# Fitting a nanobody to a Dabb family protein

How does a binder cover a small nonpolar patch ringed by carboxylates? This site on a Dabb family protein from Alphaproteobacteria offers a loop proline and two helical valines for burial, but the acidic side chains around them are costly to strip of water unless they find polar partners.

Target sequence: MIRHCVFVKFRADVTAAQKQAVYDSLNGLRDTIPGMVDAAFGPNISPEGKSKGYDDGFTMDFENAVARDVYLEDPGHKKAAGEMVSLLQDGGESVLVFDLEI

Starting nanobody (VHH): QVQLQESGGGLVQAGGSLRLSCAASGRIFDDTVMGWFRQAPGKEREFVAAVIWGSGKTYNADSVKGRFTISRDNAKNTVSLQMNSLKPEDTAVYYCAAYVIDRRRSESDLYWGQGTQVTVSS

Co-folded model of the target and the binder:
């Protein structure tokens, strides 16, 4: 199983409602992407002071690499990711991606 | 249980074409994802293309978009990859994959072929 972790830096003017709309769009892909088995979205709640500005993000669990790669190429994902990138401080430069096997 | 048999690999000059084929034995369901991955020496295996069996919806990696076309034949349980405008960087072992999903039994499994070599000479 693959845990796809995405951490982002939203602009200061971005509202909770705008974040939630992007998260809802991404979460809705669970109905169409084979093998997308879980997702969680929200703020970074670590008390360690080591976020480096990545204060929001999400994880998605994929059964395997085929499921993860189909998700990455899906037009619905690309649309939702583009909407999210438009809300970030420096566009795609404000996205950190980390995939691990679980 | 599903078994995958690949064919169609070989040696081709840059700019040429090849067609890979993968026949699946066993039961394939509408939510099954079939496709192709490739691995060049010293590199990680990478996604090339996939099709969702029931809907026929296709996906292509950006590196092959416009050059490679995936298709499936429901009657023969076969997926094919038409590879046009081949480049030396397309040289790799190409693996067929089937992510078989049985929603009635809440079961799924991932199957791989043995791979077929594609070599593109400059």
């Amino acid at each position: 199983m693959i845990r796809h972790c995405v951490f982002v830096k939203f602009r200061a003017d971005v509202t909770a409602a705008q974040k939630q709309a992007v998260y809802d769009s991404l979460n809705g892909l669970r109905d169409t992407i084979p093998g997308m088995v879980d997702a969680a979205f929200g703020p970074n709640i670590s008390p360690e002071g080591k976020s480096k500005g990545y204060d929001d993000g999400f994880t998605m669990d994929f059964e395997n690499a085929v499921a993860r790669d189909v998700y990455l190429e899906d037009p619905g994902h690309k649309k939702a990711a583009g909407e999210m990138v438009s809300l970030l401080q420096d566009g795609g430069e404000s996205v950190l991606v980390f995939d691990l096997e679980i | 249980q599903v078994q995958l048999q690949e064919s169609g690999g070989g040696l081709v000059q840059a700019g040429g074409s090849l067609r890979l084929s993968c026949a699946a034995s066993g039961r394939i369901f509408d939510d099954t994802v079939m496709g192709w991955f490739r691995q060049a020496p010293g590199k990680e295996r990478e996604f090339v293309a996939a099709v969702i069996w029931g809907s026929g919806k296709t996906y292509n990696a950006d590196s092959v978009k416009g050059r490679f076309t995936i298709s499936r034949d429901n009657a023969k349980n076969t997926v094919s990859l038409q590879m046009n405008s081949l480049k030396p960087e397309d040289t790799a072992v190409y693996y067929c994959a089937a992510y078989v999903i049985d929603r009635r039994r809440s079961e799924s499994d991932l199957y791989w072929g043995q791979g077929t070599q594609v070599t593109v000479s400059s």

Nothing here was measured; all structures and effects on binding are computed. Numbering is sequential along each chain and follows no antibody scheme.

Initially, binder Val33, Ile52, Tyr99 and Ile101 surround target Pro34. The binder's framework and CDR2 lie along the helical stretch from target Val66 to Lys78, while CDR3 reaches target Glu63 and Asn64.

## The proline loop and the neighboring helix

The first variant combines D31R, V33I and Y59Q and gives a predicted gain. Binder Asp31 only grazes target Pro34, whereas Arg31 rests against it and hydrogen bonds to the backbone of target Asp31. Binder Ile33 keeps the proline contact and trades target Val66 for Val70. Binder Gln59 covers target Val70, Glu73 and Asp74 as tyrosine does, adding a hydrogen bond to Asp74. New donors plausibly suit this oxygen-rich surface, though no mutation is isolated. All three are carried forward.

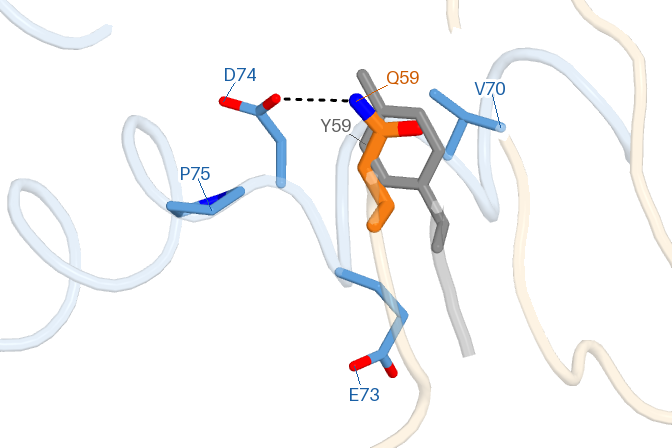
Y59Q beside target Val70, Glu73, Asp74 and Pro75, with the old side chain gray, the new one orange and the target blue. Dashes in these pictures mark polar contacts in a single prediction; the text follows the consensus of the predictions, so the two can differ.

Next, I33V, A50L and I101V produce a large predicted loss, leaving no reliable binding geometry. Both valines shorten side chains that touch target Pro34, while leucine adds bulk where binder Ala50 just reaches target Val70. Looser packing or crowding could be responsible.

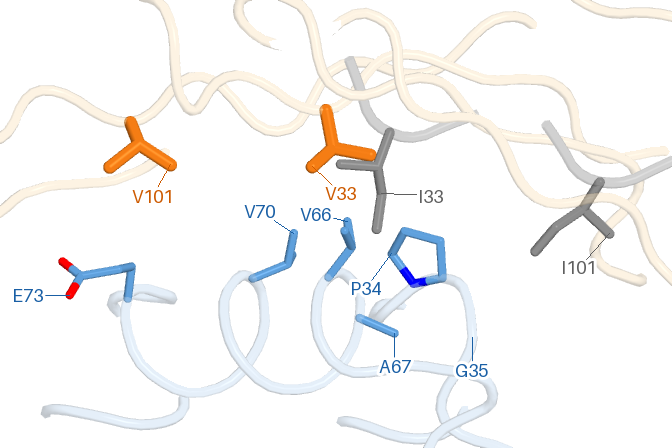
I33V and I101V near target Pro34, Val66 and Val70.

I52H, Y99I and L110T are strongly disfavored by the calculation, and the binder's placement becomes uncertain. In the best design so far, Ile52 touches target Pro34, Tyr99 lies across target Gly35, Glu63 and Asn64, and Leu110 covers target Asn64 and Val66. Smaller or more polar replacements probably bury this surface less well.

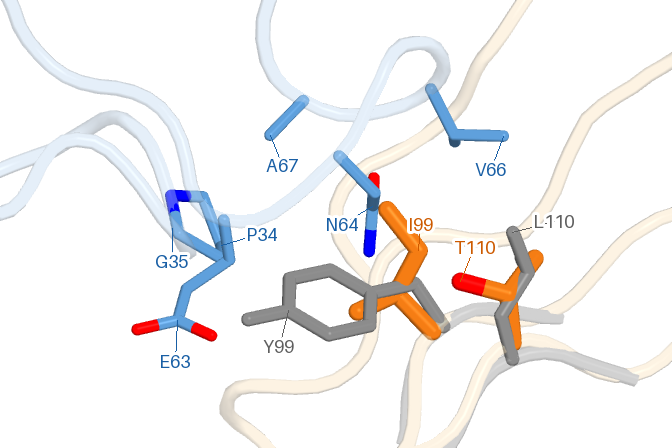
Y99I and L110T laid onto the earlier pose, near target Glu63, Asn64 and Val66.

R31I, I52L and Y99W are predicted to destabilize the complex greatly. No dependable structure emerges, so any explanation rests on the old contacts. Isoleucine cannot replace arginine's hydrogen bond to the target backbone, leucine changes the branching beside target Pro34, and tryptophan may be too large for the tyrosine's place.

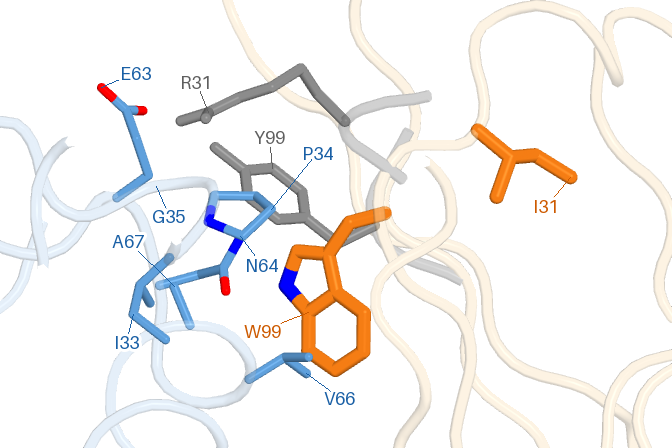
Y99W and R31I overlaid on the earlier pose, with target Pro34, Gly35 and Glu63.

The combination I33K, Y99K and S108E is computed to be highly unfavorable, with no settled orientation. Although the target site is acidic, these lysines replace packing residues, one against target Pro34 and Val70, where burying a charge should be costly. Binder Glu108 may also repel target Glu63.

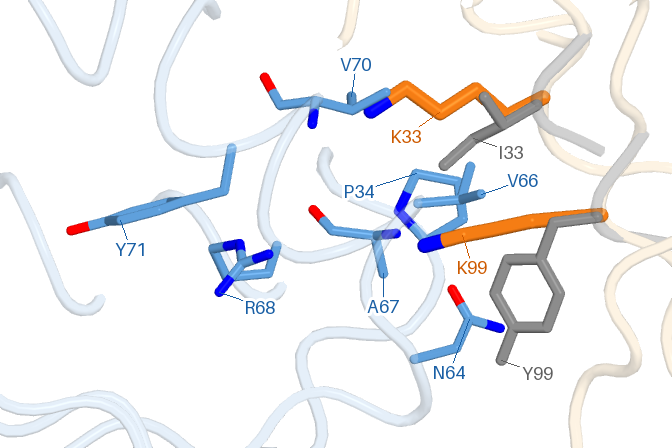
Y99K and I33K placed on the earlier pose, near target Pro34, Val66 and Val70.

R31D and Q59Y restore two starting residues, and together with R103K they give a large predicted loss. The binder docks differently: its Asp31 now meets target Asn64 and Val66, and its Tyr59 moves to target Pro34, Gly35 and Glu63. Binder position 103 makes no lasting contact either way. Losing the Arg31 and Gln59 hydrogen bonds may contribute, but the contacts do not explain the rearrangement.

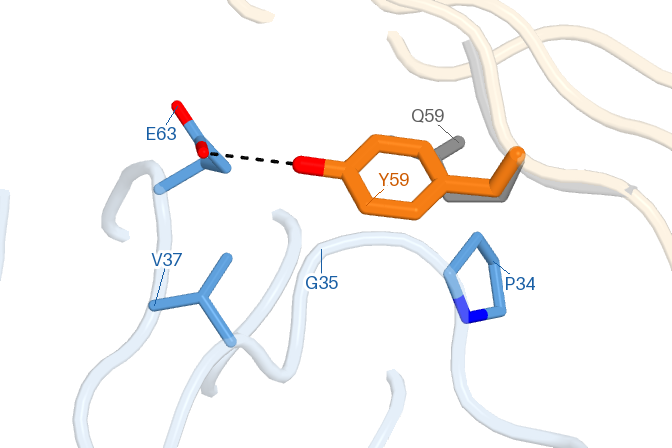
Q59Y with the old binder laid onto the new pose, near target Pro34, Gly35 and Glu63.

## CDR3 at Glu63, CDR2 at Val70

Y99F alone is favored by the calculation. Phenylalanine keeps the contacts with target Gly35, Glu63 and Asn64 and adds Ala67. Binder Ser108 regains a hydrogen bond to target Glu63, while binder Asn60 loses a backbone hydrogen bond to target Lys78. The tyrosine bonds to Glu63 in the starting design but no longer does after the first variant, so removing its hydroxyl may save a desolvation cost. Phe99 joins the best design so far.

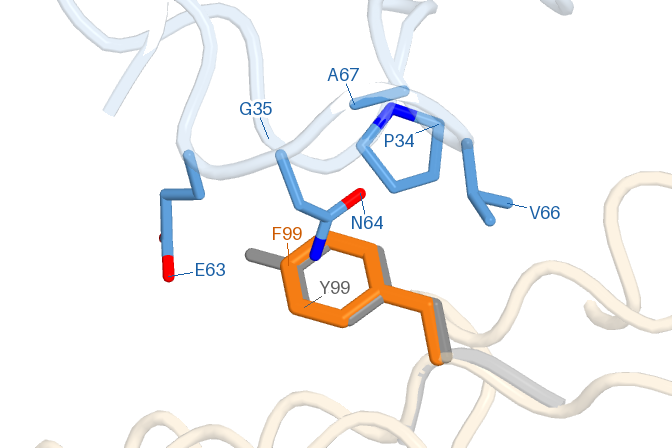
Y99F among target Gly35, Glu63, Asn64 and Ala67.

With Q59Y, F99T and L110S, the predicted loss is large. Binder Tyr59 still hydrogen bonds to target Asp74, and Thr99 and Ser110 both bond to target Asn64. However, the ring against target Gly35 and Glu63 is gone, as are the leucine on target Val66 and binder Arg31's bond to the backbone of target Asp31. New hydrogen bonds apparently do not repay these losses.

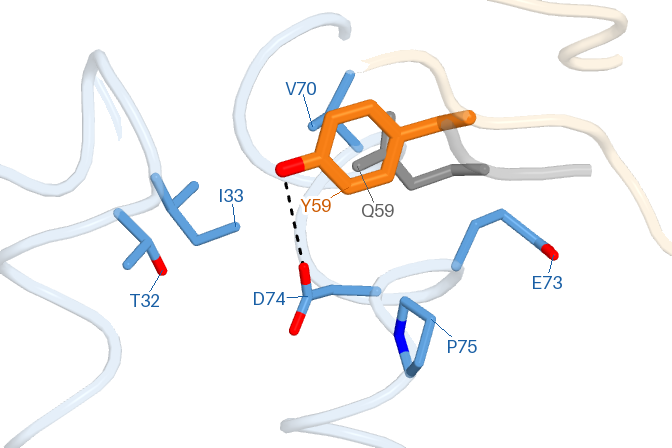
Q59Y beside target Ile33, Val70 and Asp74.

The single mutation I52V is computed to be very unfavorable. Isoleucine touches both target Pro34 and Val70, whereas valine reaches only the proline. Removing just one methylene probably leaves a gap in the nonpolar center of the interface.

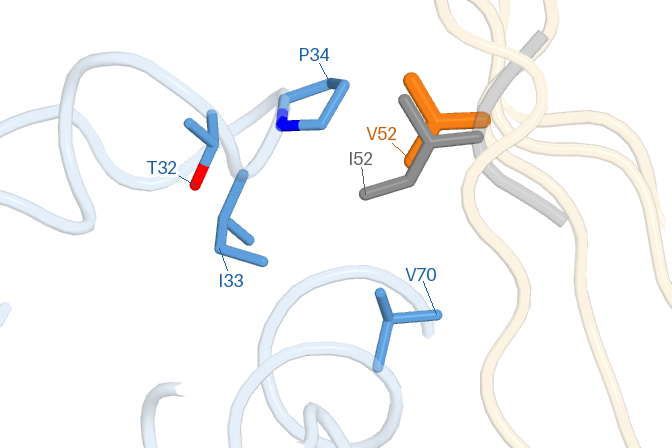
I52V with target Thr32, Ile33, Pro34 and Val70.

R31K, Q59H and F99T together are heavily disfavored by the calculation. Binder His59 preserves glutamine's contacts. Binder Lys31 stays on target Pro34 but loses arginine's hydrogen bonds to the backbone of target Asp31 and Ile33, suggesting that charge alone cannot replace a guanidinium group. Binder Thr99 again gives up target Gly35 and Glu63, and binder Trp112 leaves target Val66. These effects cannot be separated.

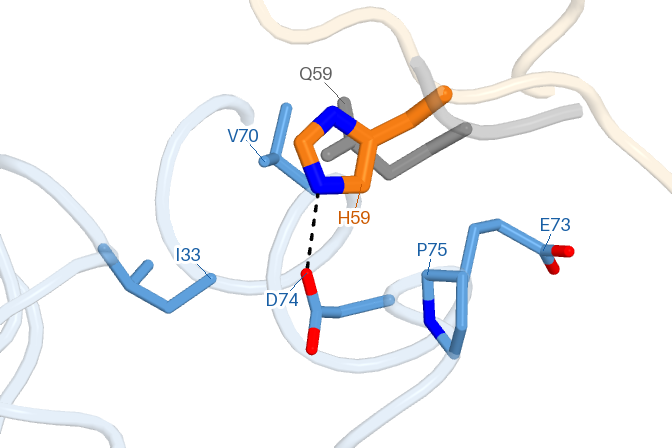
Q59H near target Val70, Glu73 and Asp74.

## The rim around Pro34 and Asp74

For R31T, F99N and I101T, the result is a large predicted loss and no trustworthy complex. Short polar residues replace the arginine that reaches the target backbone, the ring over target Gly35 and an isoleucine on target Pro34. They probably leave this loop poorly covered.

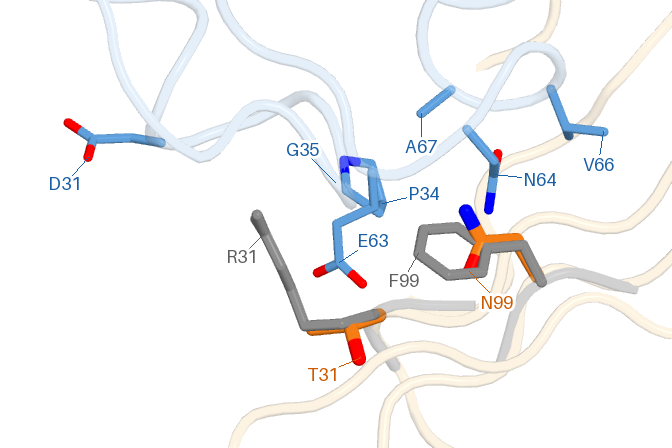
F99N and R31T superimposed on the earlier pose, near target Asp31, Pro34 and Glu63.

R31Q, I33Y and K57H are predicted to destabilize the complex severely, and its geometry is unresolved. Glutamine has less reach than arginine, tyrosine may crowd target Pro34 and Val70, and a mostly neutral histidine is unlikely to keep binder Lys57's salt bridge with target Asp74.

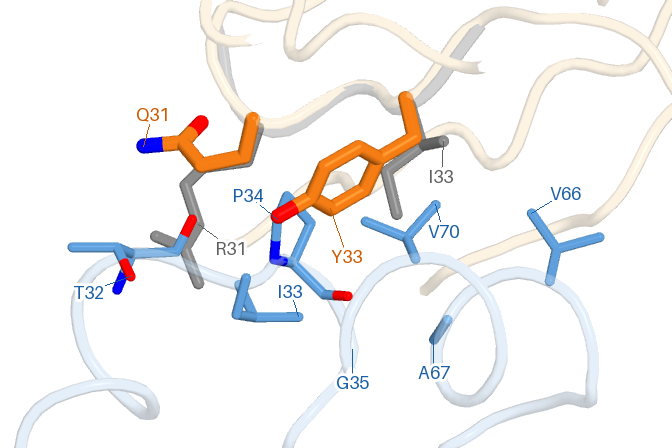
I33Y and R31Q set on the earlier pose, beside target Ile33, Pro34 and Val70.

E107K leaves predicted binding essentially unchanged. Neither side chain at this CDR3 position holds a contact with the target, which is consistent with a charge reversal mattering so little. The best design so far keeps Glu107.

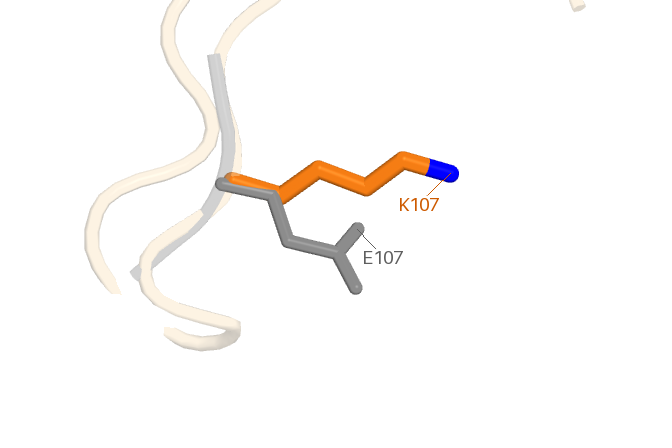
E107K, with no target residue close enough to draw.

I33M, T58M and L110H bring a steep predicted loss, and the binder cannot be placed with confidence. Flexible methionine replaces the branched side chain against target Pro34 and Val70, and histidine puts a polar ring where leucine covers target Val66. Binder Thr58 only brushes target Pro75, so its role is unclear.

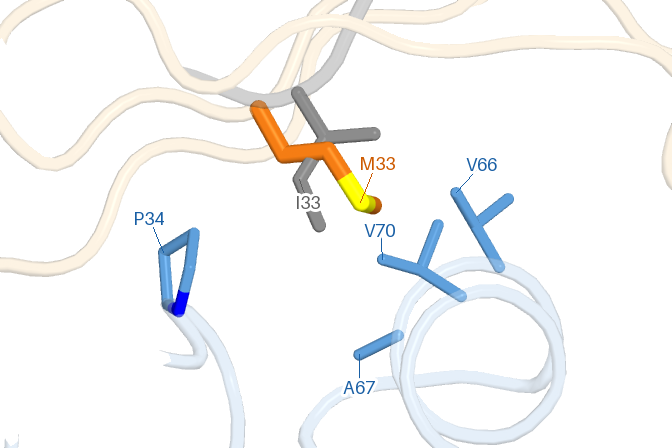
I33M near target Pro34, Val66, Ala67 and Val70.

K57R, I101V and E107K are predicted to stabilize the complex. Binder Arg57 keeps the salt bridge to target Asp74 and also lies against target Thr32. Binder Val101 largely withdraws from target Pro34, but Phe99 now touches it, and binder Ile52 gains target Thr32 and Ile33. The broad guanidinium is a plausible contributor, though it is not tested alone. All three mutations are kept.

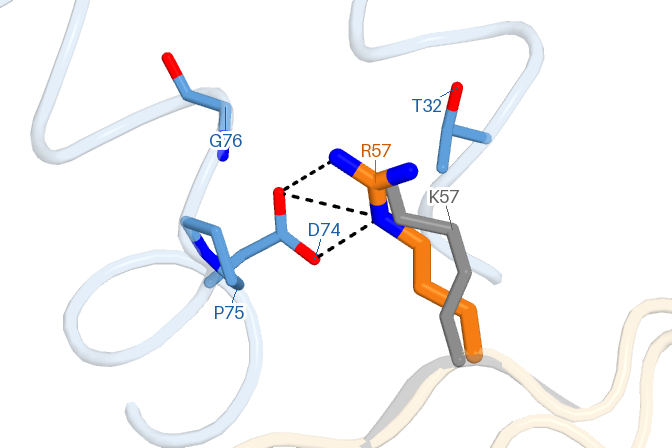
K57R beside target Thr32, Asp74, Pro75 and Gly76.

I52P, R57A and T58P are sharply disfavored by the calculation, which finds no convincing arrangement. Alanine cannot form the salt bridge to target Asp74. The prolines replace an isoleucine on target Thr32, Ile33 and Pro34 and a threonine near target Pro75, and they may distort CDR2.

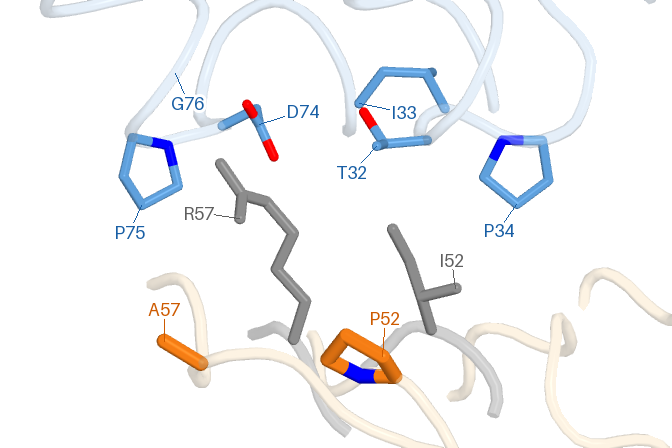
R57A and I52P laid onto the earlier pose, near target Thr32, Pro34 and Asp74.

## The interface as a whole

The best design overall carries D31R, V33I, K57R, Y59Q, Y99F, I101V and E107K, a large predicted gain over the start.

Final sequence: QVQLQESGGGLVQAGGSLRLSCAASGRIFDRTIMGWFRQAPGKEREFVAAVIWGSGRTQNADSVKGRFTISRDNAKNTVSLQMNSLKPEDTAVYYCAAFVVDRRRSKSDLYWGQGTQVTVSS

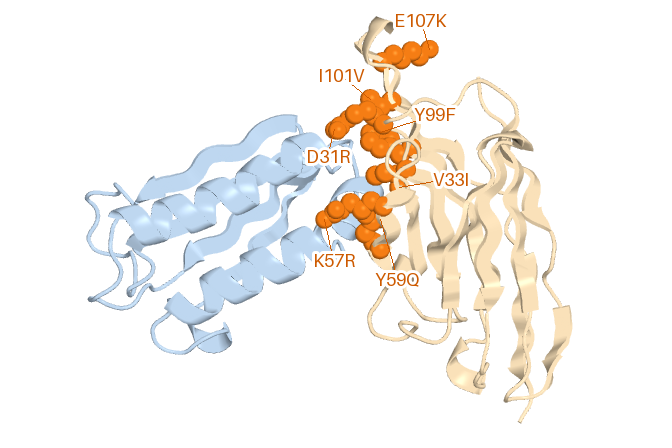
The final complex, with the target pale blue, the binder pale orange and side chains that differ from the start as orange spheres.

The predictions favor a closely fitted nonpolar center. Binder Ile33, Ile52 and Phe99 enclose target Pro34, while binder Phe37, Phe47, Leu110 and Trp112 cover the helix around target Val66 and Val70. Single mutations give the clearest evidence, favoring isoleucine over valine at 52 and phenylalanine over tyrosine at 99.

At the rim, they favor donors with specific partners: binder Arg31 for the target loop's backbone, Arg57 and Gln59 for target Asp74, and Ser108 for target Glu63. Binder position 107 tolerates either charge, and 101 can accept valine. Mostly on the evidence of combined mutations, the predictions argue against putting charge in the center, exchanging its nonpolar side chains for small polar ones, replacing Arg31 or introducing prolines into CDR2.